The target was a SpoVT-AbrB domain-containing protein from Bacteroidota.

Target sequence: MKIRIKGNSLRYRLTKSDVAKLGSEGFLEERSGFVGKTLVYAIETINGDVLSADYIGDRIVLSIPKTMVDELNNTERVGFNDLNGPVSLLIEKDFTCLDNVEEDQSDNFPNPSLNK

Starting minibinder sequence: NHFISPEDKEIIEELEEIIDEIESIVNPLYVELVKLPATDEKAKKLIEIIQALEKIQSMLEKIIEELQ

In silico complex, binder last:
């Protein structure tokens, strides 16, 4: 799972295993260990209809409706956004890059521009 | 590098402007993309365009880092 924060925007990218785990367990989190402090970035499934995010203590949490998680698991839909909240939100499937990259992409979604 | 020549500072500023323009193009494309199924022909083209632009942005950021 990857996050990007730029200005007043927050983006999550989910691999195949990330989307599956979110569907089966209802949450994901990763940790970044700084000196004297740990940042946690997480996703939790909620019973609602609005994508939202909060920053409480050292924890960034994206709250995603179960219906959206089910759609990510059961369809080819790329992702979701919400531009109406205090922070612009985007969650998407992490597709393989068409060019050479340094990172392992074996858990990424196949790039739909290639013969899949 | 704590000293940046006036020539290199001007180059860095121009590259930063190009990066800002790339982001202004890419952000609306992401908004359109996430609404689509990955099998949609428009989605395939948007992914290709976004990945190409983000690669160019990464190359420009690396050049800026090297000039500093």
């Amino acid at each position: 799972m990857k996050i990007r924060i730029k200005g007043n925007s927050l983006r999550y990218r989910l691999t195949k295993s990330d989307v599956a785990k979110l569907g089966s367990e209802g949450f994901l989190e990763e940790r970044s260990g700084f000196v004297g402090k740990t940042l946690v970035y997480a996703i939790e499934t909620i019973n609602g209809d609005v994508l939202s995010a909060d920053y409480i203590g050292d924890r960034i949490v994206l709250s995603i409706p179960k219906t959206m998680v089910d759609e990510l698991n059961n369809t080819e839909r790329v992702g979701f956004n919400d531009l109406n909240g205090p922070v612009s939100l985007l969650i998407e499937k992490d597709f393989t890059c068409l060019d050479n990259v340094e990172e392992d992409q074996s858990d990424n979604f196949p790039n739909p521009s290639l013969n899949k | 590098n704590h000293f940046i020549s006036p020539e290199d500072k001007e180059i860095i500023e121009e590259l930063e402007e190009i990066i800002d323009e790339i982001e202004s193009i890419v952000n609306p494309l992401y908004v359109e993309l996430v609404k689509l199924p990955a099998t949609d022909e428009k989605a395939k083209k948007l992914i290709e365009i976004i990945q190409a632009l983000e690669k160019i942005q990464s190359m420009l950021e690396k050049i800026i880092e090297e000039l500093q």

None of these binders was made or assayed, so every structure and binding effect is a prediction.

The first mutant, E23D+I47F+E54Q, underperformed the starting binder in silico. Originally, binder E23 formed salt bridges with target R4 and K6, I47 rested against target F95 and P112, and E54 paired with target R11 and R13. The mutant could not be placed reliably on the target, so its contacts offered no explanation. The starting binder remained the parent sequence, the one on which further swaps were made.

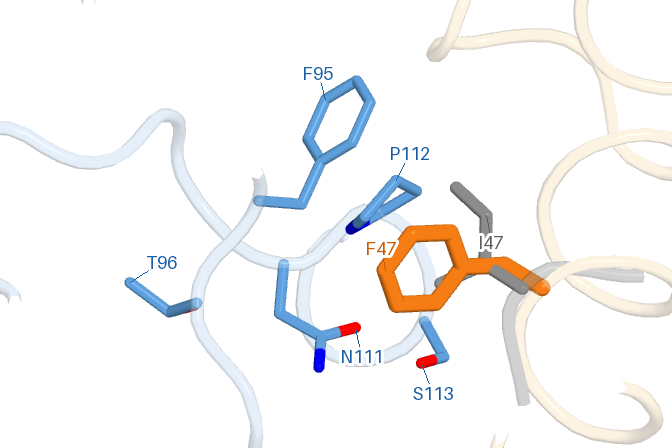
Binder swap I47F is shown near target F95 and P112, with the old side chain gray, the new one orange and target residues blue. Here and below, any dashes link polar atoms that lie close in one sampled model; the description keeps to bonds found in a majority of the models.

With E23D+P37N, predicted affinity increased, and this mutant became the parent sequence. The shorter D23, on the binder's first helix, kept the salt bridges to target R4 and K6. In the binder's loop, N37 lay against target E76 as proline had, and added a hydrogen bond to the backbone of target R77. That bond may explain the gain, although neither swap was tried alone.

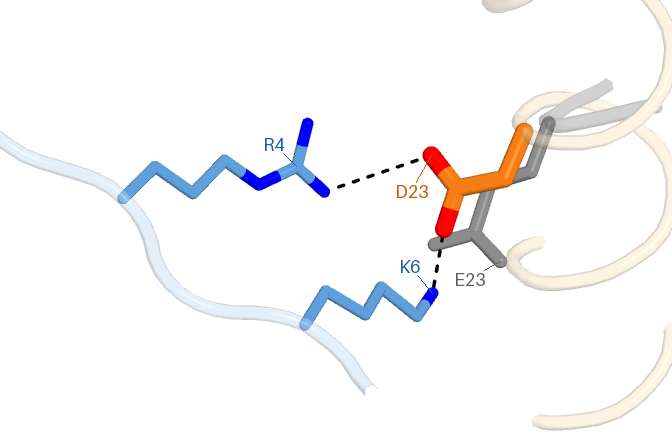
Binder swap E23D is shown with target R4 and K6.

K44F+I47S was predicted to destabilize the complex severely. In the parent sequence, both residues lay on the second helix and touched target P112, with I47 also meeting target F95 and K44 making a backbone hydrogen bond to target S113. No dependable binding arrangement emerged for the mutant. A small, polar serine would plausibly cover the two target rings poorly, but the bulky F44 could have contributed too.

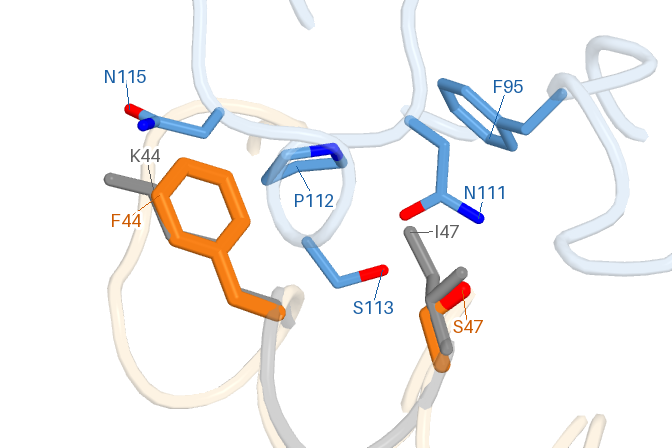
Binder swaps K44F+I47S appear beside target F95, P112 and S113.

L33D+I47T+Q51N was computed to be strongly unfavorable. Binder L33 had leaned on target V78 and I47 on target F95 and P112, while Q51 had hydrogen-bonded to target N111 and the backbone of T96 and L98. The swaps made two hydrophobic positions more polar and shortened an amide's reach, but the modelled complex was too uncertain to show which mattered.

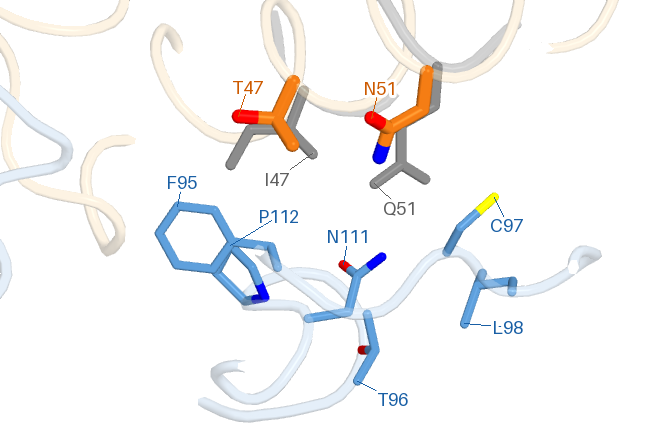
Binder swaps I47T+Q51N are drawn with target F95, T96, L98, N111 and P112.

Predicted affinity decreased with K35E+Q51V. Binder E35 gained a hydrogen bond to target N81, which lysine had only brushed. V51 still touched target L98, but valine has no polar group to replace glutamine's bonds to target T96, L98 and N111. Binder Y30 and V34 also lost contacts. The missing amide was a likely cause, though the pairing left that unproven.

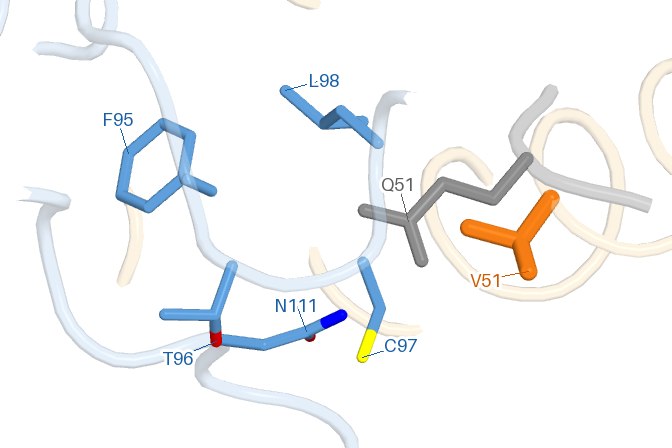
Binder swap Q51V is shown among target T96, L98 and N111.

Y30Q+L36F+E48T left predicted affinity about level and was not kept. Binder Q30 gave up tyrosine's hydrogen bonds to target R11 and R13, but stayed against target L90 and bonded to target E92. F36 preserved the main-chain hydrogen bond to target V78, and T48 hardly reached target L98 and S113, which glutamate had contacted. Either the lost contacts were worth little or the changes offset one another.

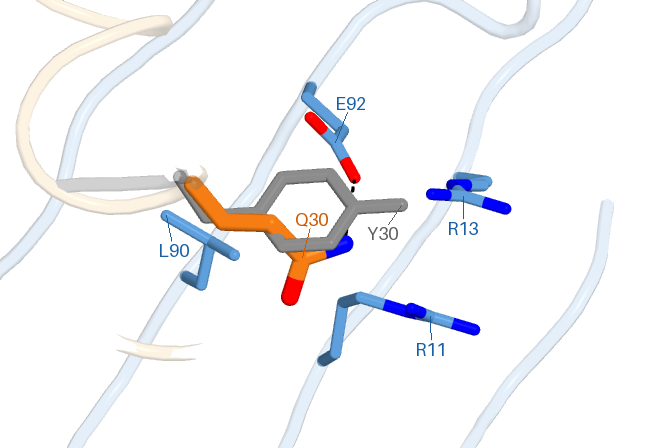
Binder swap Y30Q appears with target R11, R13, L90 and E92.

E54F was expected to hurt binding badly. On the binder's second helix, E54 had formed salt bridges with target R11 and R13, whereas phenylalanine only grazed target R13 and D99. Because this swap came alone, the loss could be traced to position 54. The likely reason was that an uncharged ring could not replace a carboxylate between two arginines.

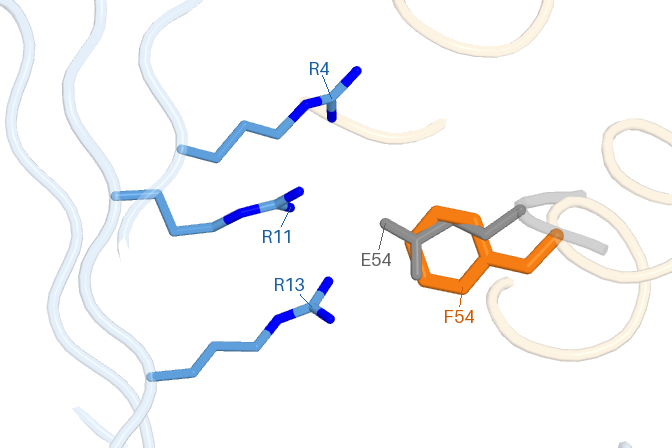
Binder swap E54F is drawn near target R4, R11 and R13.

D23W+N37K+I47S underperformed the parent sequence in silico by a wide margin. Binder W23 still touched target K6 but lost the salt bridges to it and to target R4. K37 stayed beside target E76 without the bond to target R77, and S47 contacted target P112 and S113 but no longer F95. With three regions disturbed together, no single swap could be blamed.

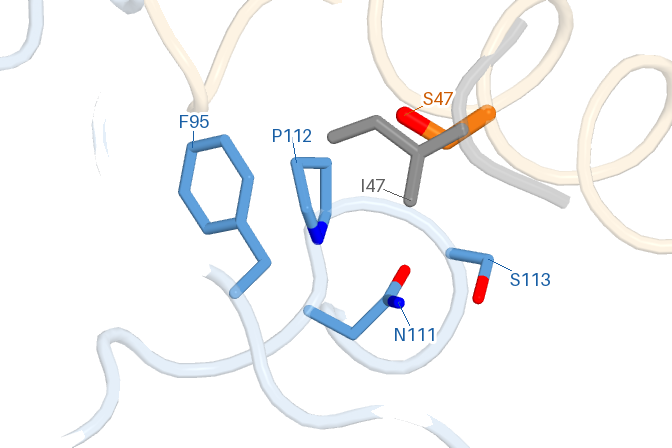
Binder swap I47S is shown beside target F95, P112 and S113.

N27F was computed to be roughly neutral, so the parent sequence stood. Binder N27, on the first helix, had no stable partner, while phenylalanine spread across target S9, L83, S88 and L90. Meanwhile, binder Y30 lost its hydrogen bond to target R11, which may have cancelled the benefit of covering this partly hydrophobic patch.

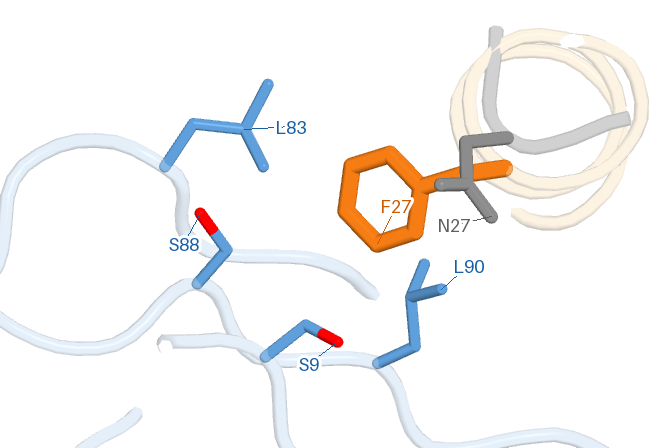
Binder swap N27F appears with target S9, L83, S88 and L90.

The swap E54H was predicted to destabilize the complex. Histidine made only a glancing contact with target R11, in place of glutamate's salt bridges to target R11 and R13. Since histidine is polar but mostly uncharged at neutral pH, this suggested that the position needed negative charge and that polarity alone was insufficient.

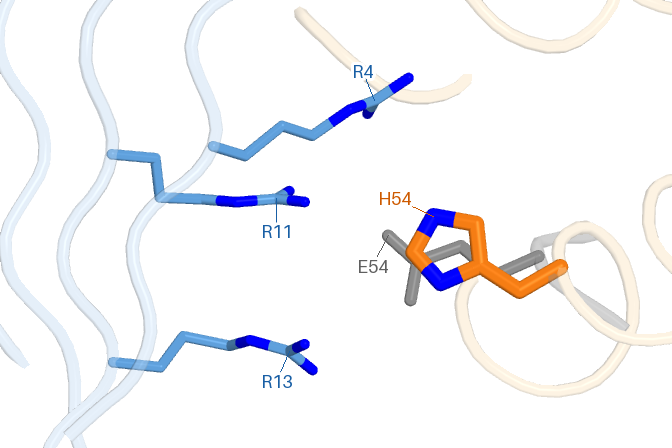
Binder swap E54H is shown near target R4, R11 and R13.

Y30D outperformed the parent sequence in silico and replaced it. Where tyrosine had offered hydrogen bonds to target R11 and R13, aspartate formed salt bridges while still touching target L90. The attraction to these arginines apparently outweighed both the nearby negative charge of target E92 and the loss of backbone hydrogen bonds involving binder V34, K44 and Q51.

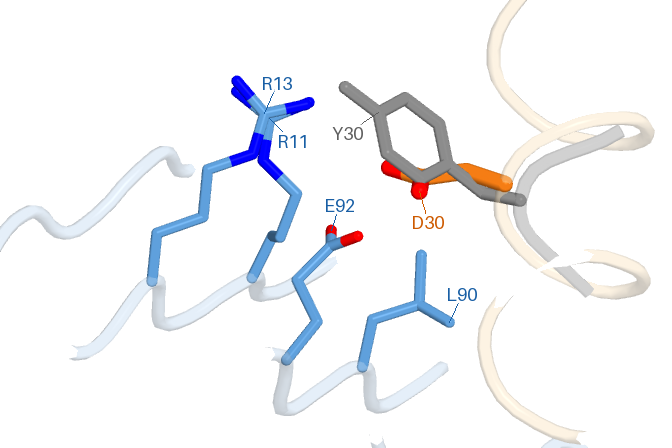
Binder swap Y30D is drawn with target R11, R13, L90 and E92.

N27F+K44I+E66K was computed to be favorable and became the parent sequence. Binder F27 covered target S9, S88 and L90, where asparagine had only skimmed L90. I44 kept lysine's contact with target P112 and added target S113 and K116, while binder E48 lost its hydrogen bond to target S113. Binder position 66 had no lasting contact before or after. Broader packing and the removal of a positive charge near target K116 may have helped, but the credit could not be divided, and N27F alone had been neutral in the earlier parent sequence.

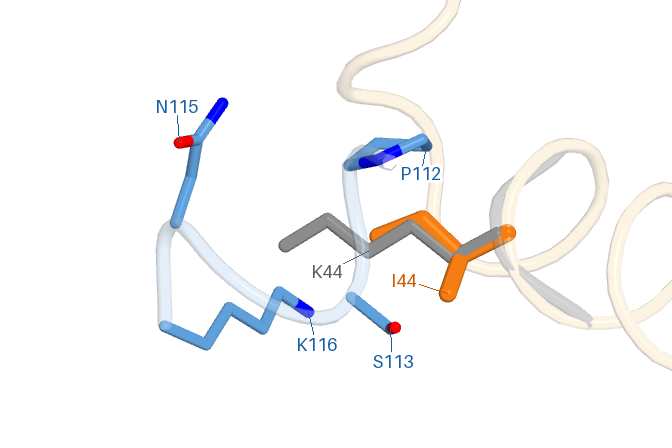
Binder swap K44I appears beside target P112, S113 and K116.

V31S+L36E+E48L made little difference to predicted affinity and was set aside. Binder S31 kept the backbone hydrogen bond to target N81 but lost valine's contact with target L83, which binder F27 now reached. E36 held the main-chain bond to target V78, and L48 settled against target L98 and S113, where glutamate had made scant contact. Packing gained and lost may have balanced out.

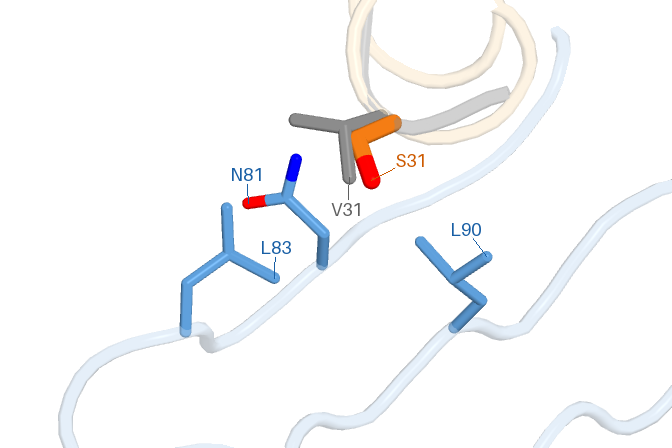
Binder swap V31S is shown with target N81, L83 and L90.

For V31Q+K35Q+I50Y, the computed effect was unfavorable. Binder Q31 bonded to target N81 but left target L83, and Q35 remained as marginal as lysine had been. Y50 pressed against target R13, which isoleucine had scarcely met, and binder F27 lost its contact with target L90. Poorer coverage of the leucines or crowding at the arginine could have been responsible.

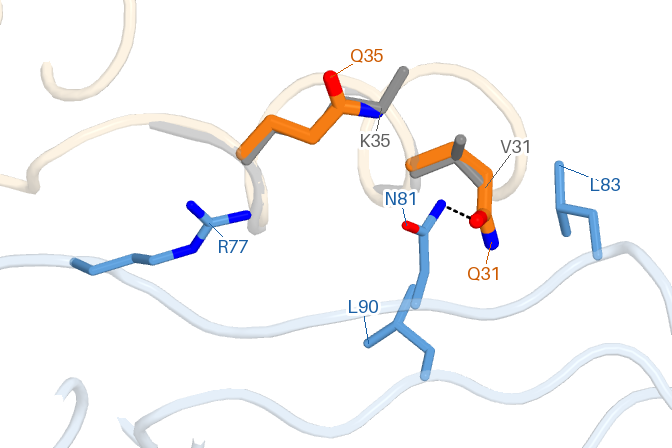
Binder swaps V31Q+K35Q are drawn near target R77, N81, L83 and L90.

Q57S performed about as well as the parent sequence in silico and was not adopted. Glutamine, on the binder's second helix, had made only a faint contact with target R4, and serine had no consistent partner. There was probably little at this position to lose.

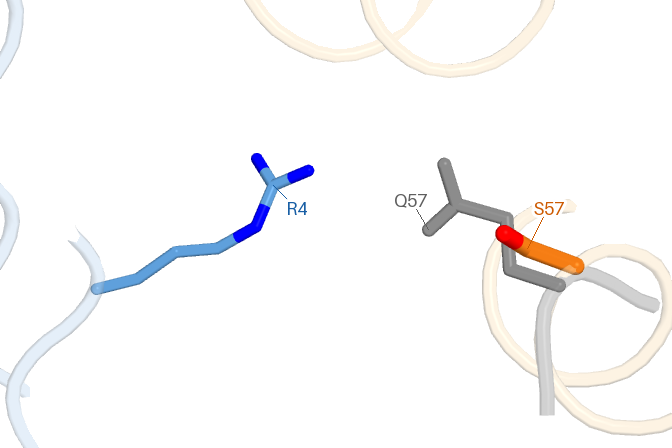
Binder swap Q57S appears near target R4.

L36K was expected neither to help nor to hurt, and the parent sequence was retained. This binder loop residue held target V78 through a hydrogen bond between the two backbones, which lysine supplied just as leucine had. Phenylalanine and glutamate had also preserved it, suggesting that the side chain mattered little.

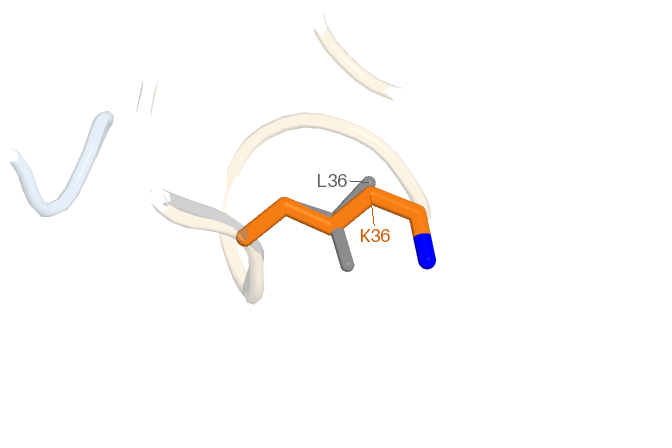
Binder swap L36K is shown with no target residue close enough to draw.

The best design carried E23D+N27F+Y30D+P37N+K44I+E66K. It far outperformed the starting binder in silico, and its interface was modelled with confidence.

Final sequence: NHFISPEDKEIIEELEEIIDEIDSIVFPLDVELVKLNATDEKAIKLIEIIQALEKIQSMLEKIIEKLQ

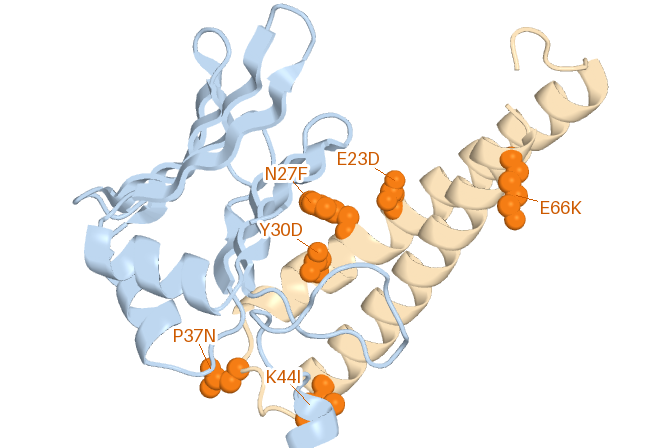
The whole final complex is shown with the target pale blue, the binder pale orange and side chains that differ from the start as orange spheres.

Against this target, the predictions favored acidic side chains facing the basic strands: binder D20 and D23 at target K6, with D23 also reaching target R4, and binder D30 and E54 at target R11 and R13. Positions 30 and 54 had the clearest support, from single swaps. Hydrophobic residues suited the other patches, with binder F27, V31 and V34 around target L83 and L90, and binder I44 and I47 around target P112 and F95. Amides at binder N37 and Q51 bonded to the target's backbone, while the main chain of binder residues 34, 36 and 38 paired with target G79, V78 and E76.

The predictions argued against removing the charge at binder position 54. They also discouraged replacing binder I47 or Q51, or putting a bulky uncharged residue at position 23, although those changes were only seen alongside others. Binder positions 36, 48 and 57 appeared tolerant, with little predicted affinity gained or lost in the mutants that altered them.